Mutating a minibinder against a bacterial cyclophilin-like domain-containing protein

Target sequence: MNKQLVEIVVNNDINLTAQFEDNVTTKELISRMPFTIKMDNLYSREMCHRYGRGSLPIDNAKNRNYKVGDISYWPPMGSLVILYEQNGEVFEQQPIGHIDSDVSFFSKLGSVDVTFKLKN

Starting binder sequence: MILEFLGVDIDEYERVKNSPEYDKFVEKVAEELKEKAEAGEITDEQLDEVVTYDPDLIDDIIAELKHMGGSINPKLAEVVKKLEERKKANQ

Computed backbone of the complex, before any changes:
């Protein structure tokens, strides 16, 4: 397997599996696992945690489309985002990973704790 | 300078700009700009005030507007374009 599997636990209740890309950003995130962050529901499109501009290294950030289930890093505010709704936007993304399972439940959440950990 | 048409003031910005609350302030400003853009309530004079206030804050506001829907919302895209043009003219 050439992609790192990551377990994502939402609100201590819902378990998702993501495949993480292999890049400078994901290496840093993986080195921090397990970690728990607060993610806010923004713009009816994404769950968002803002680490701040310059907070993570990047090497392939550019304007991109996305697919529902994508996990990306948005450099201007250093945001780790889970994209649960497609609205047609193109914005700057460093690719992080992807969740193949249904993520539509995020649309009903507010601010939640999300844990990222390596999947054995 | 005070961004009164957005319902915030410079004292709030100065308190939060180096804190974790800064990102919520940027979100608040961007949401207010979006609402006013959709209502047709933004004047060229107000855009001039925004871009001359603090170049770093304006960069973050423009980025947030693009992130929140600036490529698919035509009224918001117009505001983004006007802000970018004015920012470039101020350099």
């Amino acid at each position: 397997m050439n992609k790192q599997l990551v377990e994502i636990v939402v609100n201590n209740d819902i378990n998702l599996t993501a495949q993480f890309e292999d890049n400078v950003t994901t290496k840093e995130l993986i080195s921090r696992m397990p970690f728990t962050i607060k993610m806010d529901n923004l713009y009816s499109r994404e769950m968002c945690h803002r680490y701040g501009r310059g907070s993570l290294p990047i090497d392939n950030a550019k304007n991109r489309n996305y697919k529902v289930g994508d996990i990306s890093y948005w450099p201007p505010m250093g945001s780790l985002v889970i994209l649960y709704e497609q609205n047609g936007e193109v914005f700057e993304q460093q690719p992080i990973g992807h969740i193949d399972s249904d993520v539509s439940f995020f649309s009903k959440l507010g601010s939640v704790d999300v844990t990222f950990k390596l999947k054995n | 300078m005070i961004l009164e048409f957005l319902g915030v003031d410079i004292d709030e910005y100065e308190r939060v700009k180096n804190s974790p609350e800064y990102d919520k302030f940027v979100e608040k400003v961007a949401e207010e700009l979006k609402e006013k853009a959709e209502a047709g309530e933004i004047t060229d004079e107000q855009l001039d005030e925004v871009v001359t206030y603090d170049p770093d804050l304006i960069d973050d506001i423009i980025a947030e507007l693009k992130h929140m829907g600036g490529s698919i919302n035509p009224k918001l895209a117009e505001v983004v374009k006007k802000l970018e043009e004015r920012k470039k003219a101020n350099q």

All structures and binding effects here are predicted, not measured, and may be mistaken.

1. Problem: Following the mutation of E to K at position 27, how does the binder's predicted binding compare with the baseline, our starting design? Solution: It is comparable, so the baseline stays. In helix 2, the binder's E27 rests against target L42 and R50 and forms a salt bridge with R50. Lysine keeps both neighbours but loses that bridge. Binder K24 also loses its bridge to target D40, and binder E64 its packing against target Y43. Apparently neither bridge is essential.

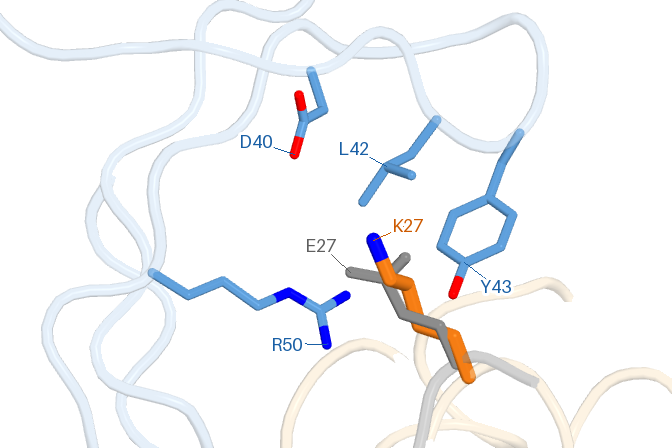
E to K at position 27, with the old side chain gray, the new one orange, and target D40, L42, Y43 and R50 blue. Here and below, any dashes link polar atoms that lie close in one sampled model; the text follows the consensus of the predictions, so the two can differ.

2. Problem: What impact does E to P at position 64 have on predicted binding strength? Solution: It decreases sharply. From helix 4, the binder's E64 hydrogen-bonds to target Y43 and pairs with the positive charge of target R50. The variant cannot be placed reliably on the target. Proline can supply neither interaction and also disrupts helices, so either effect could be responsible.

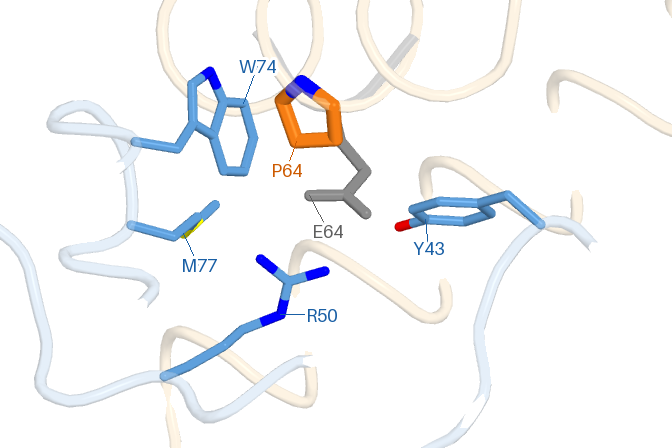
E to P at position 64, beside target Y43, R50, W74 and M77.

3. Problem: Is predicted binding impaired by I to L at position 72? Solution: No, it is preserved, and the baseline keeps isoleucine. The binder's I72 sits in a loop and lies against target loop residues N87, G88 and E89. Leucine retains N87 and G88 but lets go of E89. Equal in size and similarly hydrophobic, it seems to cover enough of the same surface.

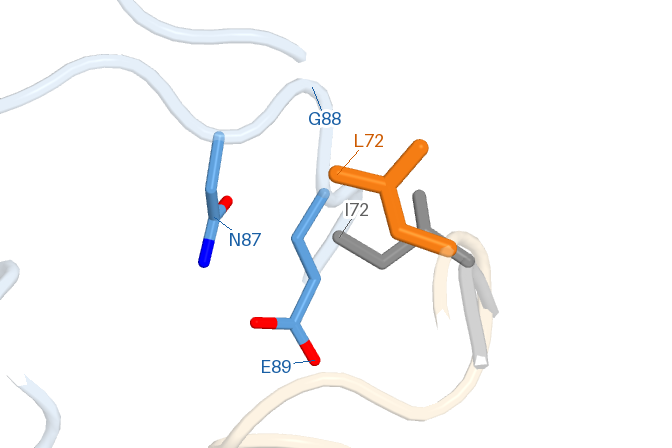
I to L at position 72, with target N87, G88 and E89.

4. Problem: True or false: with I to H at position 72, the binder is predicted to bind less well than the baseline. Solution: False; it is expected to bind about as well, and I72 stays. Histidine gives up isoleucine's contact with target N87, remains against G88 and E89, and adds a hydrogen bond to the G88 backbone. The new bond may offset the lost packing.

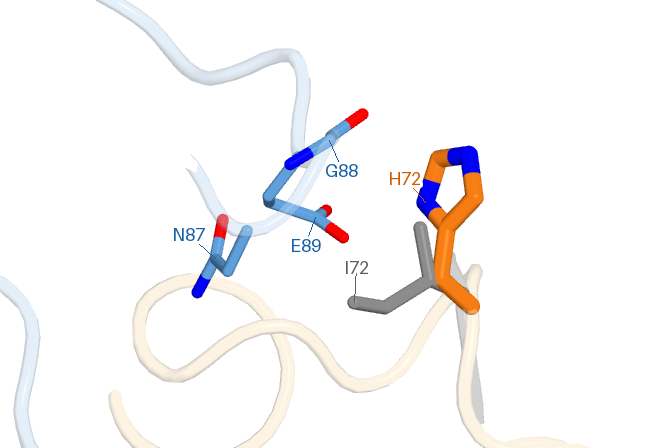
I to H at position 72, near target N87, G88 and E89.

5. Problem: After H to V at position 67, how does modelled binding compare with the baseline? Solution: It is worse. The binder's H67, in helix 4, nestles among target Y43, E46, W74 and F91, with a hydrogen bond to E46 and another from its backbone to target R45. With valine, no dependable arrangement of the complex emerges. A short, nonpolar side chain probably cannot fill this aromatic site, and it has nothing to donate to E46.

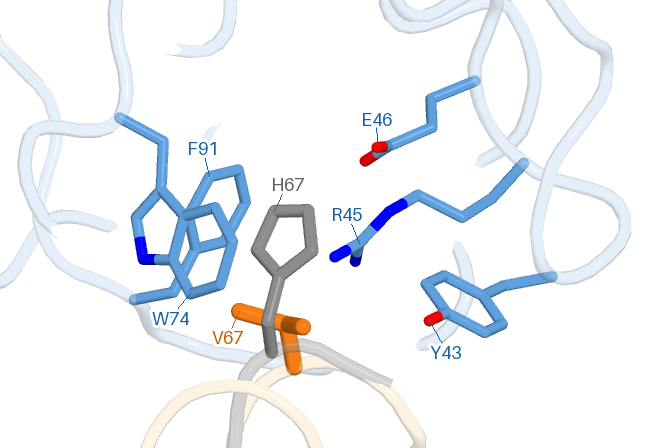
H to V at position 67, among target Y43, R45, E46, W74 and F91.

6. Problem: Identify the impact of E to A at position 64 on computed binding strength. Solution: It falls steeply, and the binder's position on the target becomes uncertain. Alanine suits a helix well but cannot reproduce glutamate's bonds to target Y43 and R50. This suggests that losing the glutamate side chain is damaging even without the backbone strain that proline brings.

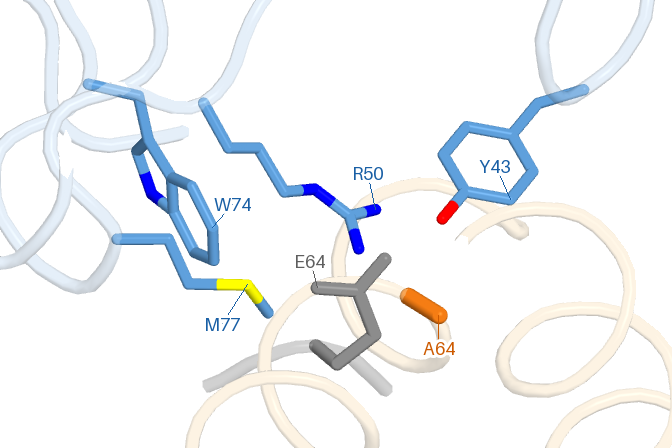
E to A at position 64, with target Y43, R50, W74 and M77.

7. Problem: Does D to P at position 60 impair predicted binding? Solution: Yes, it does. The binder's D60, in helix 4, leans against target M77, whereas the variant has no trustworthy placement from which to read contacts. Proline may disturb the helix, or the aspartate itself may be missed. This mutation cannot separate the two explanations.

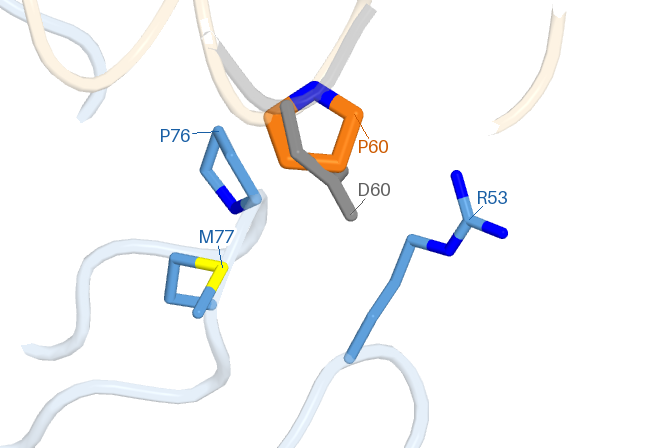
D to P at position 60, near target R53, P76 and M77.

8. Problem: True or false: with E to Q at position 27, predicted binding falls short of the baseline. Solution: False; it is about level, and E27 is retained. Glutamine still lies against target L42 and R50 but makes no salt bridge, and binder I72 slips away from target E89. With negative, positive and neutral side chains faring alike, charge at position 27 appears to matter little.

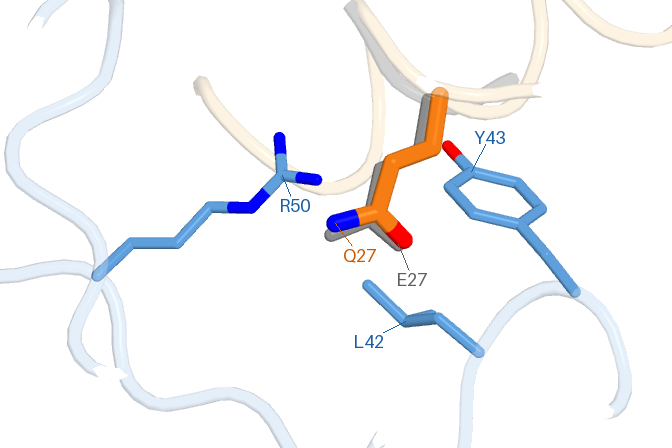
E to Q at position 27, beside target L42, Y43 and R50.

9. Problem: Following S to F at position 71, how does the binder compare with the baseline? Solution: It is predicted to bind far better, and this variant becomes the baseline. The binder's loop residue S71 hydrogen-bonds to target E89 through both backbone and side chain. Phenylalanine keeps the backbone bond and trades the other for packing against target V90, while binder E64 loses its packing against target Y43. Covering a hydrophobic valine is plausibly worth more than a polar bond for which water competes.

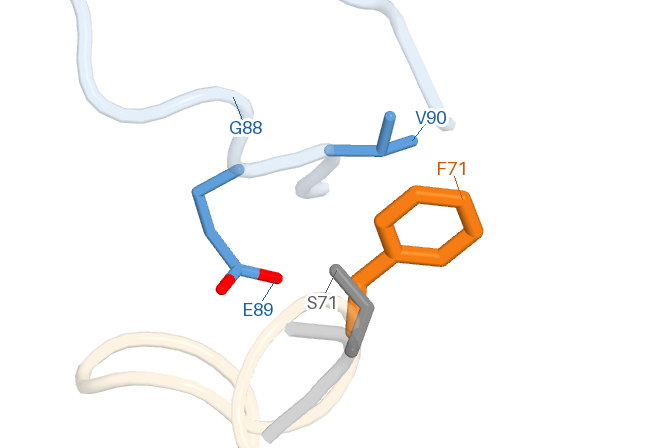
S to F at position 71, with target G88, E89 and V90.

10. Problem: What does G to S at position 70 do to predicted binding strength? Solution: It decreases greatly. The binder's G70, in the loop beside F71, only grazes target E89, yet the serine variant finds no convincing fit on the target. So slight a contact does not explain the loss. Glycine can adopt backbone angles that other residues resist, and the loop may need that freedom.

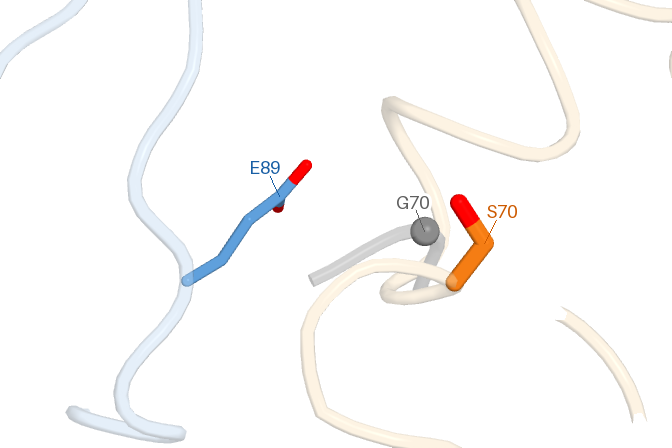
G to S at position 70, near target E89.

11. Problem: Is modelled binding impaired by H to Y at position 67? Solution: Not at all; it is enhanced, and Y67 joins F71 in the baseline. Tyrosine keeps histidine's contacts with target Y43, E46, W74 and F91, the hydrogen bond to E46, and the bond from its backbone to target R45. A side-chain bond that histidine makes to R45 in the F71 design disappears, while binder Y22 gains contact with target M77. The larger ring probably fills the aromatic site more fully while still offering a hydrogen bond donor.

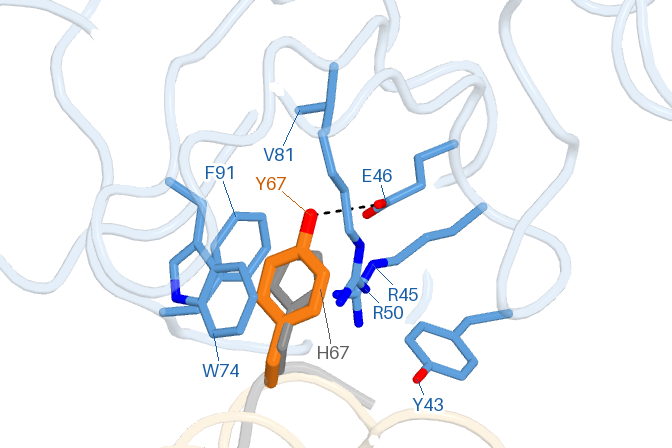
H to Y at position 67, among target Y43, R45, E46, W74 and F91.

12. Problem: True or false: with F to S at position 71, the binder is no longer expected to bind as well as the baseline. Solution: True, and by a wide margin. Serine keeps the backbone bond to target E89 and adds hydrogen bonds to E89 and the backbone of target V90. However, the packing against V90 is gone, as is that of binder I72 against target G88. Extra hydrogen bonds seem a poor substitute for the ring, whether position 67 holds histidine or tyrosine.

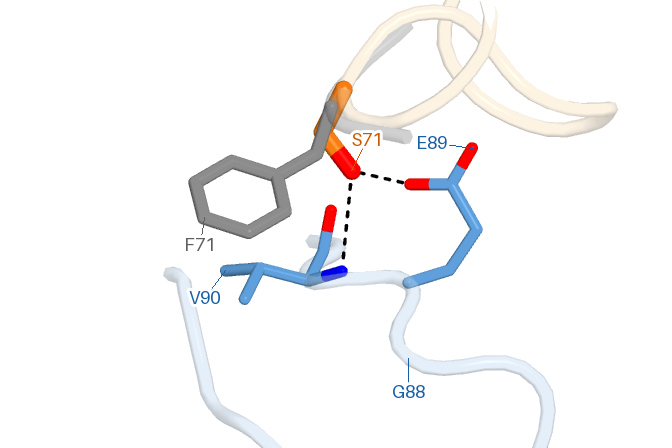
F to S at position 71, beside target G88, E89 and V90.

13. Problem: After M to L at position 68, how does predicted binding compare with the baseline? Solution: It is far worse. Both side chains reach from helix 4 to target Y43, so the differences lie elsewhere. Binder F71 loses its backbone bond to target E89 and picks up a contact with target N63, while binder Y22 and D23 both leave target M77. Branched leucine may fit less easily than flexible methionine, shifting the binder across the site.

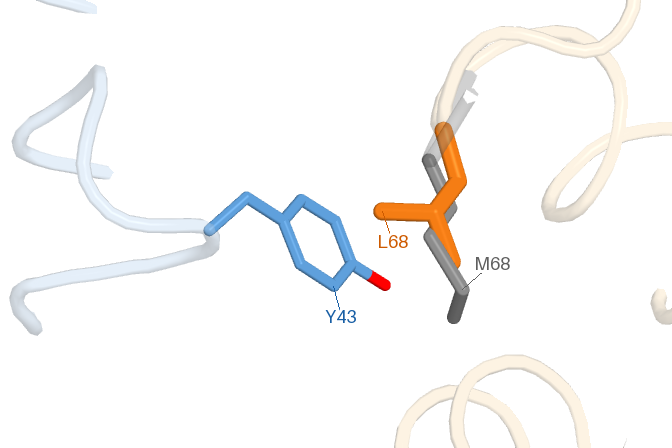
M to L at position 68, with target Y43.

14. Problem: Identify the effect of G to K at position 70 on modelled binding strength. Solution: It drops heavily. Like glycine, lysine merely brushes target E89, so its positive charge earns no salt bridge. Binder Y22 loses target M77, but the local contacts offer little explanation. Since small serine and long lysine both fare badly, the loop probably depends on glycine itself.

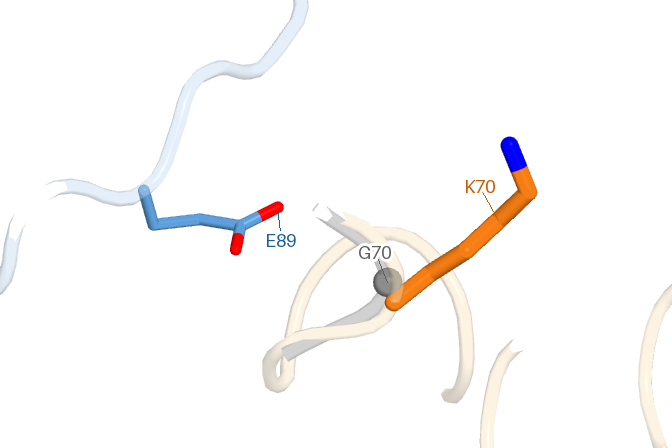
G to K at position 70, beside target E89.

15. Problem: Is computed binding impaired by I to K at position 72? Solution: Yes, severely. In this baseline the binder's I72 lies along target N87, G88 and E89, and its backbone hydrogen-bonds to E89. Lysine still touches E89 and bonds to the N87 backbone, but loses the other packing and the bond to E89. Binder Y22 also parts from target M77. A flexible, charged chain seems to seat this loop poorly, even beside an acidic residue.

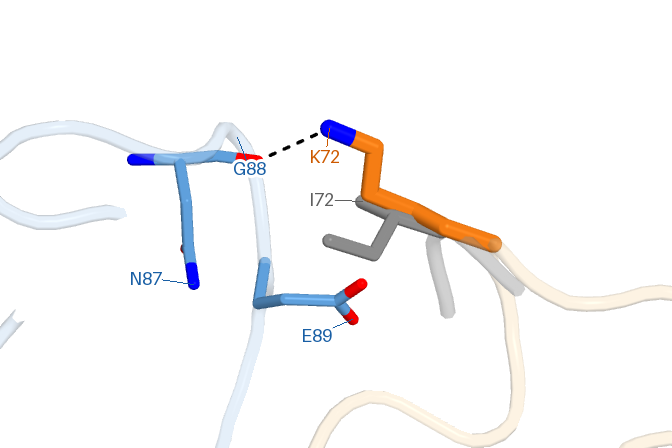
I to K at position 72, with target N87, G88 and E89.

16. Problem: True or false: with K to S at position 66, the binder no longer matches the baseline in predicted binding. Solution: False; the two are about equal, and the baseline keeps K66. At this position in helix 4, both lysine and serine make only glancing contact with target E89. The side chain probably contributes little, so its length and charge can go without evident cost.

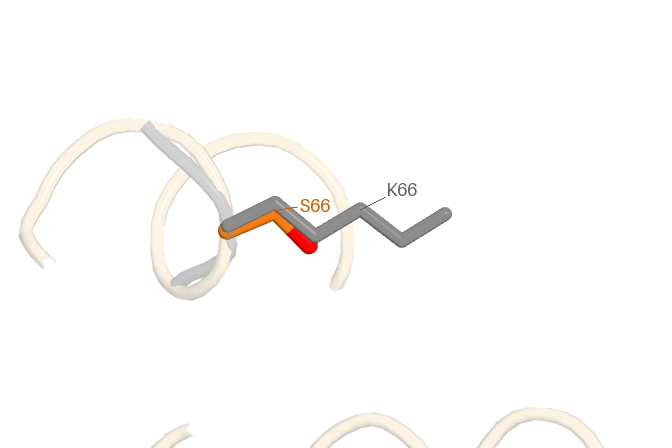
K to S at position 66, with no target residue near enough to be drawn.

17. Problem: Following E to V at position 64, how does the binder stand against the baseline? Solution: It is predicted to bind far worse, and no reliable bound structure is found. Valine cannot replace glutamate's hydrogen bond to target Y43 or its salt bridge to target R50. Proline, alanine and valine differ in shape but all lack the carboxylate, which points to those polar interactions as the likely requirement.

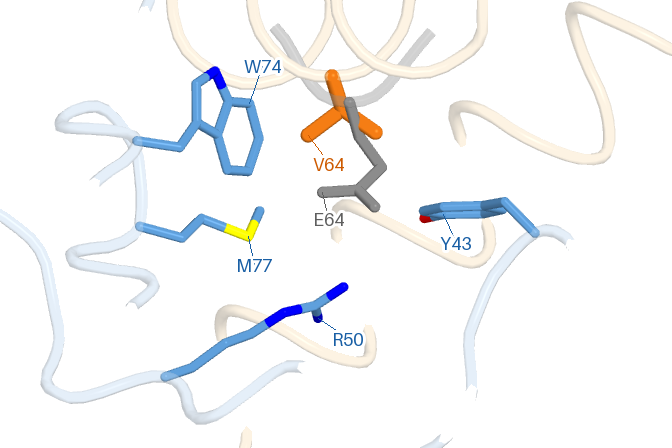
E to V at position 64, near target Y43, R50, W74 and M77.

18. Problem: What impact does I to E at position 72 have on expected binding strength? Solution: It decreases greatly. Glutamate stays against target G88 and E89 and hydrogen-bonds to the backbone of target V90, but loses isoleucine's contact with target N87 and its backbone bond to E89. Next door, binder F71 loses both its bond to E89 and its packing against V90. Repulsion from E89 may contribute, but lysine also fares badly, so a charge of either sign may unsettle the loop.

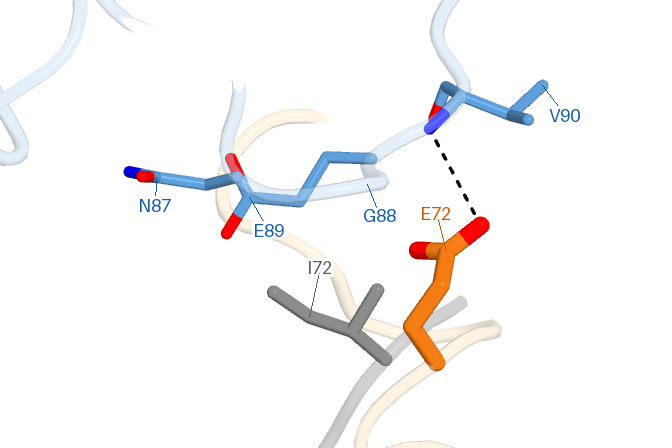
I to E at position 72, with target N87, G88, E89 and V90.

The best design overall is variant 11, which carries S to F at position 71 and H to Y at position 67. It is predicted to bind far better than the starting design, and its interface is modelled with confidence.

Final binder sequence: MILEFLGVDIDEYERVKNSPEYDKFVEKVAEELKEKAEAGEITDEQLDEVVTYDPDLIDDIIAELKYMGGFINPKLAEVVKKLEERKKANQ

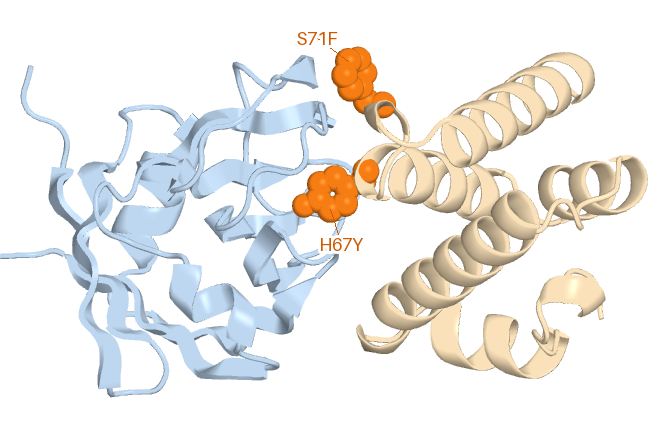
The whole final complex, with the target pale blue, the binder pale orange, and the mutated side chains Y67 and F71 as orange spheres.

What, then, does this target want from a binder? The predictions favor an interface carried by helix 4 and the loop after it. In the helix, they favor glutamate at position 64 to engage target Y43 and R50, and methionine at 68 against Y43. Position 67 does best with an aromatic ring that can hydrogen-bond to target E46 while sitting among Y43, W74 and F91, with tyrosine ahead of histidine. In the loop, they favor glycine at 70, phenylalanine at 71 to cover target V90, and an uncharged side chain at 72 along target N87 to E89. Isoleucine serves there, and leucine and histidine match it in the starting design.

Binder positions 27 and 66 tolerate the mutations tried. The predictions argue against proline at 60, nonpolar replacements at 64, valine at 67, leucine at 68, an added side chain at 70, serine at 71, and either charge at 72.